# Mutational analysis of a nanobody interface with an SCP2 domain-containing protein

The target was an SCP2 domain-containing protein from an Actinomycetes bacterium: MKLLSDEWLAFVSEQAAALPRSEGASLVMQHVVSGSPSGKVQCWVELRDGELVDLAVGKRADATCTITWTYEDALAALRGADLDVAFMRGRLKLDGDYRSFMYDLRPVFASPEGQALLAAVRSVTED

The starting binder was a nanobody (VHH) of 123 residues: QVQLVETGGGLVQAGGSLRLSCVASGGTFSIYSMGWFRQAPGKERDFVAGIMWETGATYYQDSVKGRFTISRDNAKNTVYLQMNSLKPEDTAVYYCKAEIVYAGSPGELYEVWGRGTLVTVSS

Here is the predicted structure of the unmutated complex.
Amino acid sequence: MKLLSDEWLAFVSEQAAALPRSEGASLVMQHVVSGSPSGKVQCWVELRDGELVDLAVGKRADATCTITWTYEDALAALRGADLDVAFMRGRLKLDGDYRSFMYDLRPVFASPEGQALLAAVRSVTED
Amino acid sequence: QVQLVETGGGLVQAGGSLRLSCVASGGTFSIYSMGWFRQAPGKERDFVAGIMWETGATYYQDSVKGRFTISRDNAKNTVYLQMNSLKPEDTAVYYCKAEIVYAGSPGELYEVWGRGTLVTVSS
Repeated sequence: MKLLSDEWLAFVSEQAAALPRSEGASLVMQHVVSGSPSGKVQCWVELRDGELVDLAVGKRADATCTITWTYEDALAALRGADLDVAFMRGRLKLDGDYRSFMYDLRPVFASPEGQALLAAVRSVTED
Repeated sequence: QVQLVETGGGLVQAGGSLRLSCVASGGTFSIYSMGWFRQAPGKERDFVAGIMWETGATYYQDSVKGRFTISRDNAKNTVYLQMNSLKPEDTAVYYCKAEIVYAGSPGELYEVWGRGTLVTVSS
């Protein structure tokens, strides 16, 4: 599956059903991704206390945080690149509620369920 | 309005040490992160080390791990780079970068750069 394709997003949505509740990890994040095989891709993800509410391709007008990065950097992050390093190097730009993205999601992805999600998604994602 | 001022650069022999300082000042703000980049002649500016202000977590480029140490003084809005076991390939202009939040714009991060300080490591 290509990163951020419709089938990829559907797979992510399916795997996210196993995520644990994580109080305070609530946001609507807008991803703006440049340099994909299809050019610029936008998608959004809504989480409520660590649980997936919904996700889709496109723009979400009420997004609480916007994350801007390249397709290559998003792939690297999926493969384990450190988000703090990407941010400090200027490869990841944050607007709005950057703290929810950088801090409140950390326990979600550090959990066994979060790690299993990342591993499953990584295993089906093309280079 | 926020300004970053680097100090501590200079000429040093290979194997020597230097300590860089960077002070953030001007207005009412908080710091999200600070870090150091370097630019050698003919090269792009490259990440050296960084520190997340709230957590204190530190990150290093592989080529400087074990030789360089980043630290902070929260009260002085100051970040430091202790550079040990310096090599000629560490010769560069070292730039301080900060990501800050102004009191009037709590949802926005602003990137600020210092003017740089030259480090020359002679063989």

The site combined a helical surface, bearing the hydrophobic side chains of target V85, F87, M88, Y98, M102 and Y103, with a strand formed by K93, L94 and D95. It also included the target's acidic D82 and D84 and basic R89, R99 and R106. At the start, CDR1 lay against the target's aromatic residues and M88, CDR2 reached D84, V85, M88 and R99, the framework met M88 and R89, and CDR3 contacted F87, G96 and Y98.

All structures were predicted, and the binding outcomes were computed from them rather than measured. Each step mutated the current lead, meaning the best design up to that point. Numbering is sequential along each chain and follows no antibody scheme.

## The surface around target M88

The first step, G50P in CDR2, was a predicted loss for binding. Glycine had only grazed target M88, whereas proline rested against it. However, binder F47 lost its own contact with M88, and binder Y59 gave up its hydrogen bond and packing with target D84 while picking up R89. The rigid proline ring probably unsettled its neighbours, and glycine was retained.

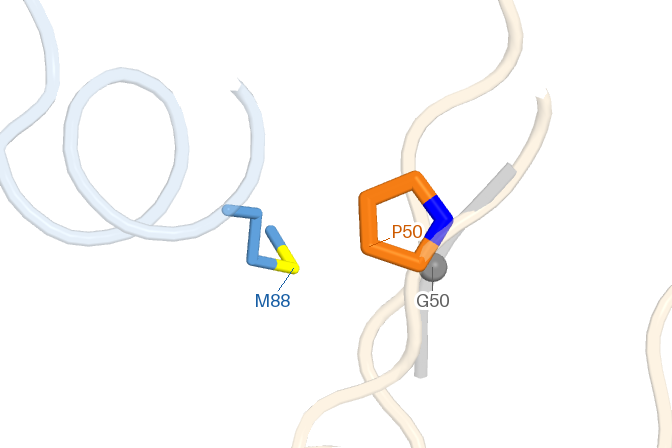
G50P beside target M88, with the old binder laid onto the new pose, the old residue in gray, the new in orange and the target in blue. In every panel, a dashed line is a polar contact in that particular model; the text follows the consensus of the predictions, so the two can differ.

The K97N variant's modelled grip on the target was looser than before. At the base of CDR3, lysine had lain at the fringe of target F87, M88 and G90, while the shorter asparagine brushed only M88. Reach may have mattered, although such faint contacts explain little. The starting design remained the current lead.

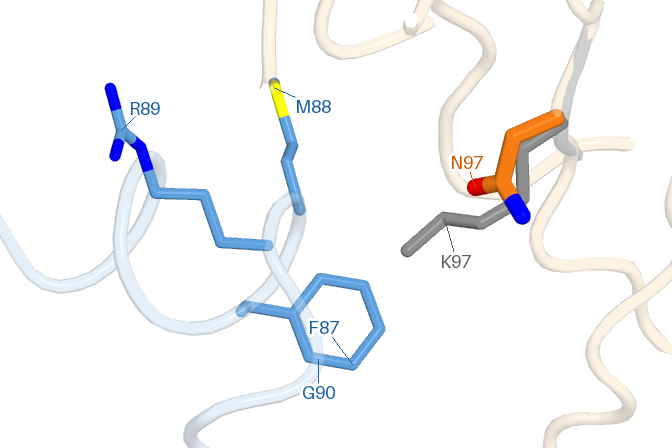
K97N with target F87, M88, R89 and G90.

## The aromatic patch at target F87, Y98 and Y103

With Y32E and S33D in CDR1 and M52I in CDR2, the complex was predicted to bind less tightly than the current lead. Binder E32 hydrogen-bonded to target Y98 and formed a salt bridge with R99, but abandoned the tyrosine's contacts with F87 and Y103. Binder D33 still met target M88, and I52 exchanged target D84 for Y103. The polar bonds may not have repaid the lost aromatic packing, but no single mutation could be blamed, and all were discarded.

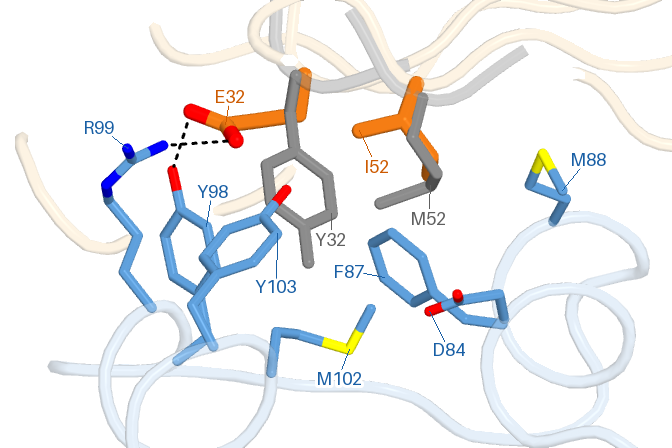
Y32E and M52I with target D84, F87, M88, Y98, R99, M102 and Y103.

Y32F alone was, on the computed evidence, a gain for binding. Phenylalanine preserved the contacts with target F87, Y98 and Y103 and added M102. Removing the hydroxyl plausibly let the ring settle into this hydrophobic patch without the cost of burying a polar group. The variant became the current lead.

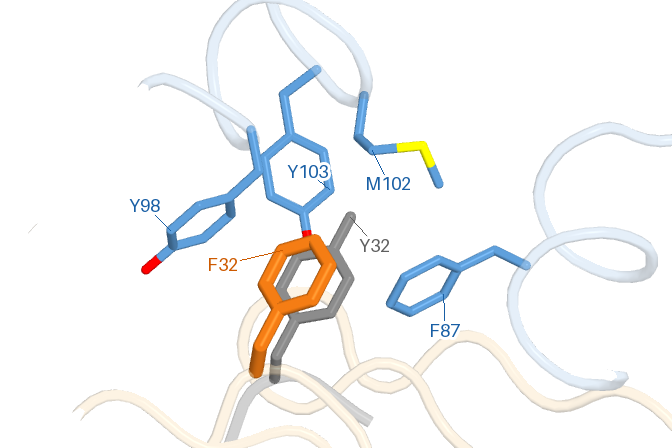
Y32F among target F87, Y98, M102 and Y103.

The L109F variant's predicted hold was neither tighter nor looser than before. In CDR3, leucine had lain against target F87 and Y98, and phenylalanine reached L94 as well, but a salt bridge between binder E111 and target K93 disappeared. These changes may have offset each other, and leucine stayed.

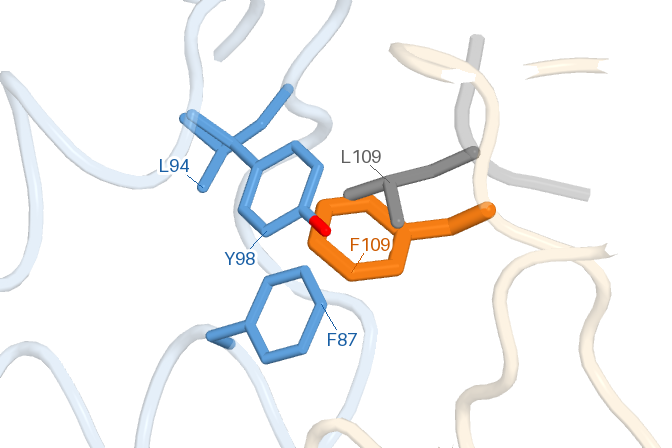
L109F with target F87, L94 and Y98.

The complex carrying F32Y, S33A and T55S was expected to bind less tightly than the current lead. Restoring tyrosine removed the contact with target M102, reversing the earlier favorable mutation. Binder A33 sat closer against target M88 than serine had, but S55 in CDR2 lost the threonine's contact with target Y103. In addition, binder E108 approached the similarly charged target D95, and binder E111 parted from target K93. Several of these changes could have contributed, and the mutations were not kept.

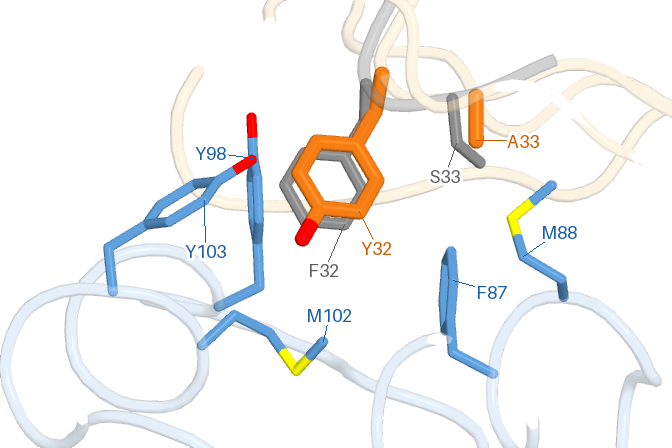
F32Y and S33A with target F87, M88, Y98, M102 and Y103.

F32R amounted to a large predicted loss for binding. Phenylalanine had nestled among target F87, Y98, M102 and Y103, but the arginine variant could not be placed reliably, so its contacts are unknown. A charged group would presumably be costly to bury in this patch. The current lead kept F32.

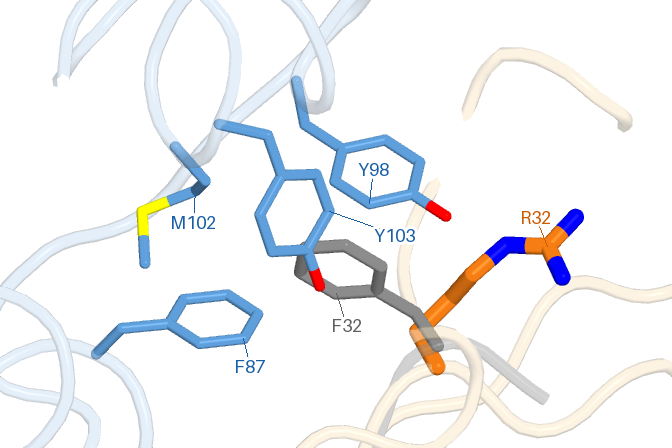
F32R with target F87, Y98, M102 and Y103.

The E99V variant's computed grip was tighter than before. This CDR3 position contacted target F87 whether it held glutamate or valine, so no new partner accounted for the result. More likely, a small hydrophobic side chain suited the phenyl ring better than a carboxylate, which gives up favorable hydration on burial. E99V joined Y32F in the current lead.

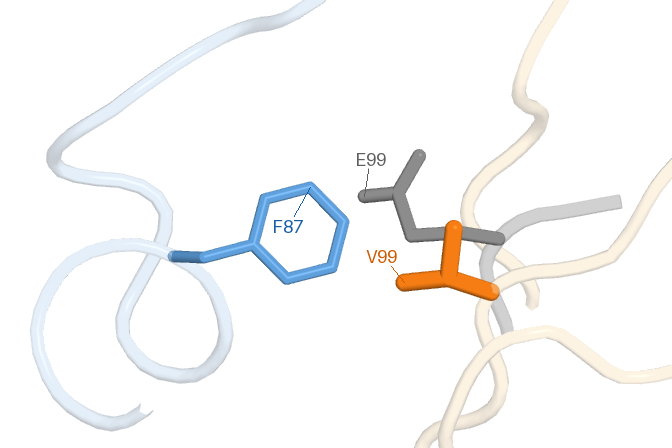
E99V beside target F87.

## CDR2 and the helical face

The complex with the M52F variant was predicted to bind about as tightly as the current lead. Methionine had contacted target D84 and M88, and phenylalanine extended this to F87 and M102, while binder Y59 lost a contact with target D82. The broader packing brought no evident benefit, and M52 was retained at this step.

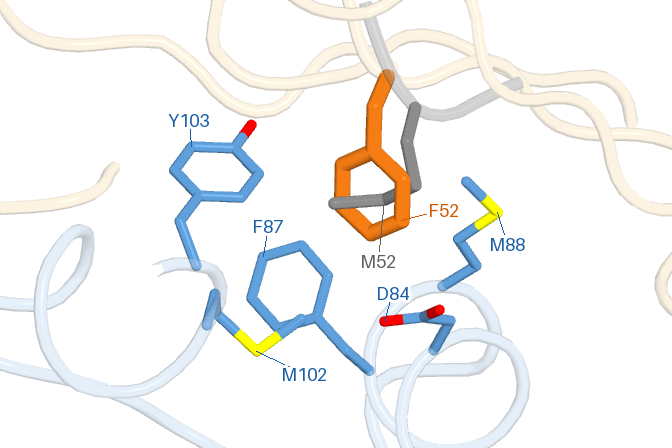
M52F with target D84, F87, M88, M102 and Y103.

Together, T55S and A57R represented a modelled loss for binding. Serine, lacking threonine's methyl group, only skimmed target Y103. Binder A57 had made no stable contact, whereas arginine lay against target R106, bringing positive charges together. Binder F37 also lost target R89, and binder E111 lost its salt bridge with K93. Repulsion and reduced packing were both plausible causes, and neither mutation was carried forward.

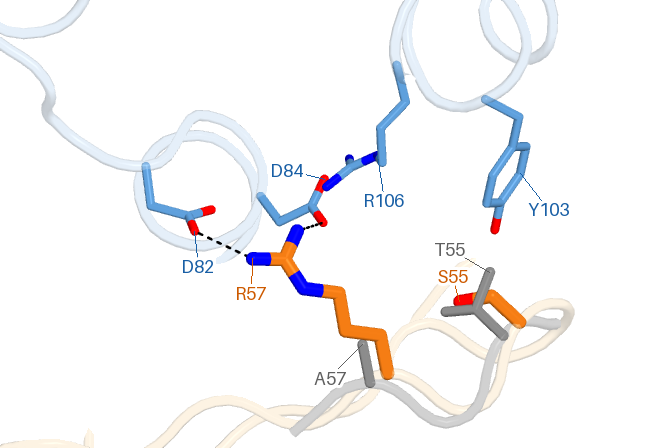
A57R and T55S with target D82, D84, Y103 and R106.

## CDR3, the target strand and the adjoining helices

The predicted grip of the variant with E108N, L109P and E111M in CDR3 was far looser than before. Binder position 108 remained at the margin of target D95. Proline kept the leucine's contact with target Y98 but lost F87 and L94, and methionine replaced the salt bridge to target K93 with a contact at G90. Proline restricts the backbone and lacks an amide hydrogen, so it may have distorted the loop, although its effect was not isolated. The current lead was unchanged.

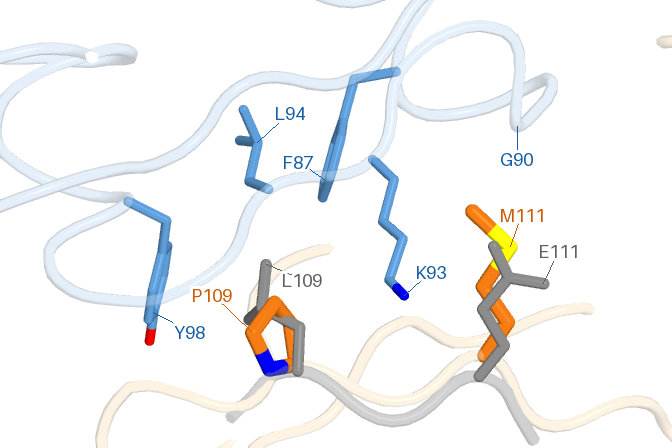
L109P and E111M with target F87, G90, K93, L94 and Y98.

With S33Q, I51T and V101H, one in each CDR, the complex was computed to bind far less tightly than the current lead. Binder Q33 added a hydrogen bond to the backbone of target D84 and contacted F87 as well as M88. Binder H101 retained the valine's packing against target Y98 and hydrogen-bonded to it, while position 51 stayed peripheral to target M88. Elsewhere, binder L109 lost target L94, and binder E111 lost target K93. The larger polar side chains may have displaced CDR3, but the contacts did not fully explain so large a decline. The set was discarded.

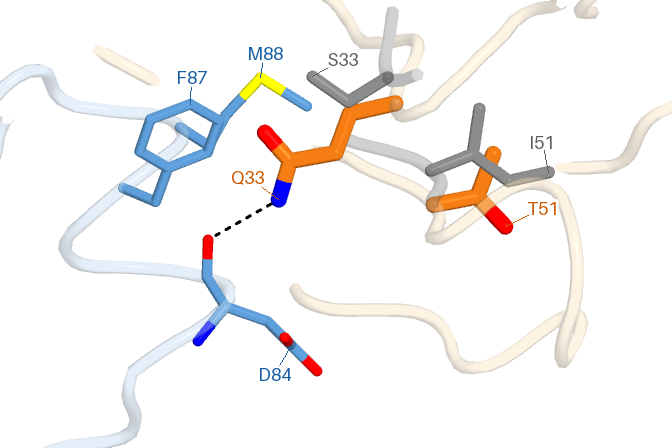
S33Q and I51T with target D84, F87 and M88.

The combination of F32V, S33D and L109T was a predicted gain for binding. Binder V32 kept target F87, Y98 and M102 but released Y103, and D33 contacted target F87 in addition to M88. Binder T109 traded the leucine's hydrophobic packing for hydrogen bonds, one to the backbone of target L94 and another from its own backbone to D95. Binder M52 and E54 gained packing against target M102 and R99, respectively, although the bridge from binder E111 to target K93 was lost. Bonding along the strand is an attractive explanation, but the credit could not be divided. All three mutations entered the current lead.

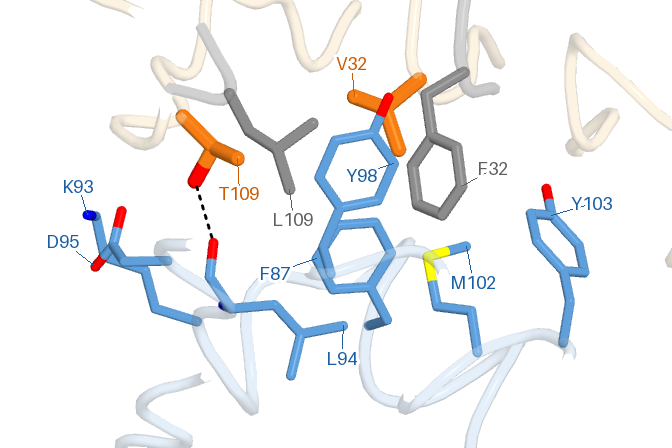
F32V and L109T with target F87, K93, L94, D95, Y98, M102 and Y103.

With E54Q, E108G and T109L, the modelled hold on the target was essentially unchanged. Binder Q54 replaced the salt bridge to target R99 with a hydrogen bond, and position 108 still made little contact with target D95. Leucine surrendered the strand hydrogen bonds and returned to target F87 and Y98. Binder F37 and K97 gained target M88, binder M52 moved from target M88 and M102 to R106, and binder Y59 lost its hydrogen bond to target D84. Gains and losses apparently balanced, and the current lead stood.

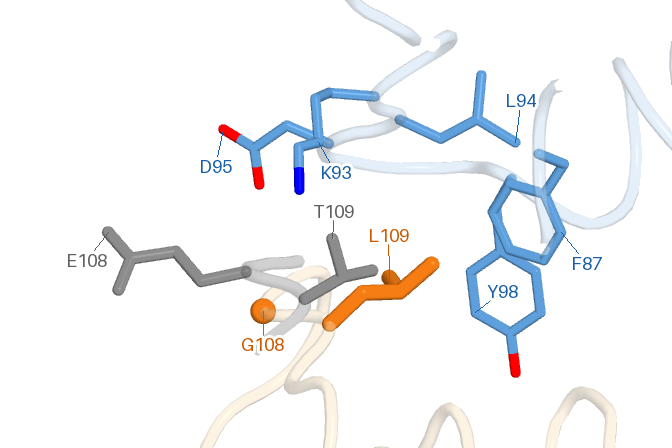
T109L and E108G with target F87, K93, L94, D95 and Y98.

## CDR2 and the region around target D84

The complex with M52F and Y59R was predicted to bind more tightly than the current lead. Binder F52 added target D84 and F87 to the methionine's contacts with M88 and M102. Binder R59 preserved the tyrosine's packing against target D84, V85 and M88, and replaced its hydrogen bond with salt bridges to D82 and D84, despite lying near the positive R106. Binder T109 gained a further hydrogen bond to target D95, while binder D33 lost target M88. Because M52F alone had been neutral, charge pairing by R59 was the likelier cause, though that earlier test used a different background. Both mutations were kept.

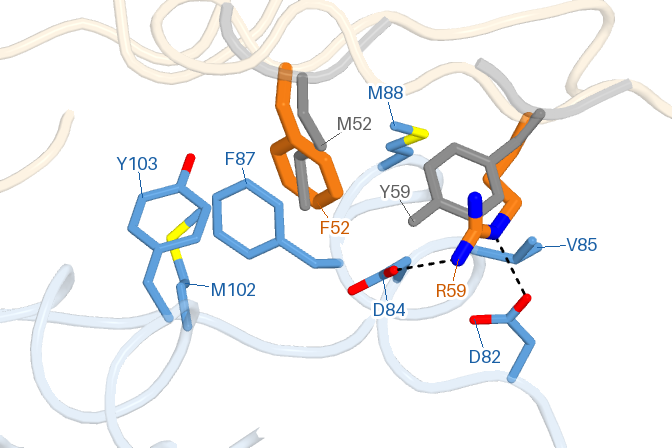
Y59R and M52F with target D82, D84, V85, F87, M88, M102 and Y103.

## The assembled interface

The best design carried Y32V, S33D, M52F, Y59R, E99V and L109T relative to the start. Its interface was modelled with confidence, and its predicted binding was far better than that of the starting nanobody.

Its sequence was: QVQLVETGGGLVQAGGSLRLSCVASGGTFSIVDMGWFRQAPGKERDFVAGIFWETGATRYQDSVKGRFTISRDNAKNTVYLQMNSLKPEDTAVYYCKAVIVYAGSPGETYEVWGRGTLVTVSS

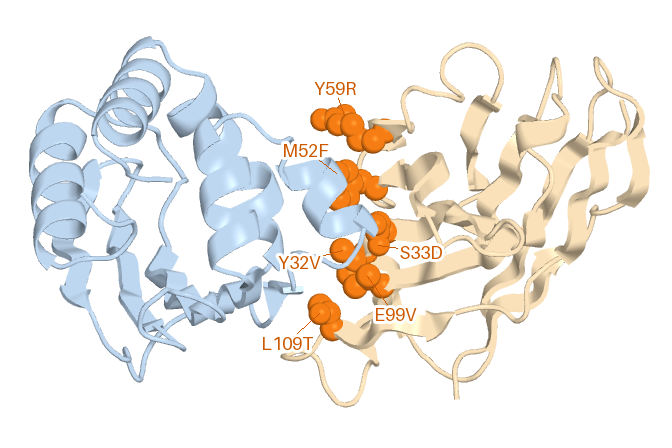
The whole final complex, with the target in pale blue, the binder in pale orange and side chains that differ from the start as orange spheres.

The predictions favored hydrophobic coverage of target F87, M88, Y98 and M102. At binder position 32, phenylalanine surpassed tyrosine and valine served in combination, while at position 99 valine surpassed glutamate. Position 52 accepted methionine or phenylalanine. Around this core, the favored binder placed R59 against target D82 and D84, E54 against R99, and framework F37, D46 and F47 against R89. Binder G107 and T109 hydrogen-bonded along target L94 to G96, although hydrophobic packing from position 109 was also viable.

The predictions disfavored arginine at binder position 32, proline at 50 and asparagine in place of K97, which ultimately hydrogen-bonded to the backbone of target M88. Binder P109, R57, S55, Q33 and H101 were also suspect, but were tested only in combinations. Extra hydrogen bonds were no guarantee of improvement: the favored designs kept the target's hydrophobic patch covered while matching the charges and backbone groups around it.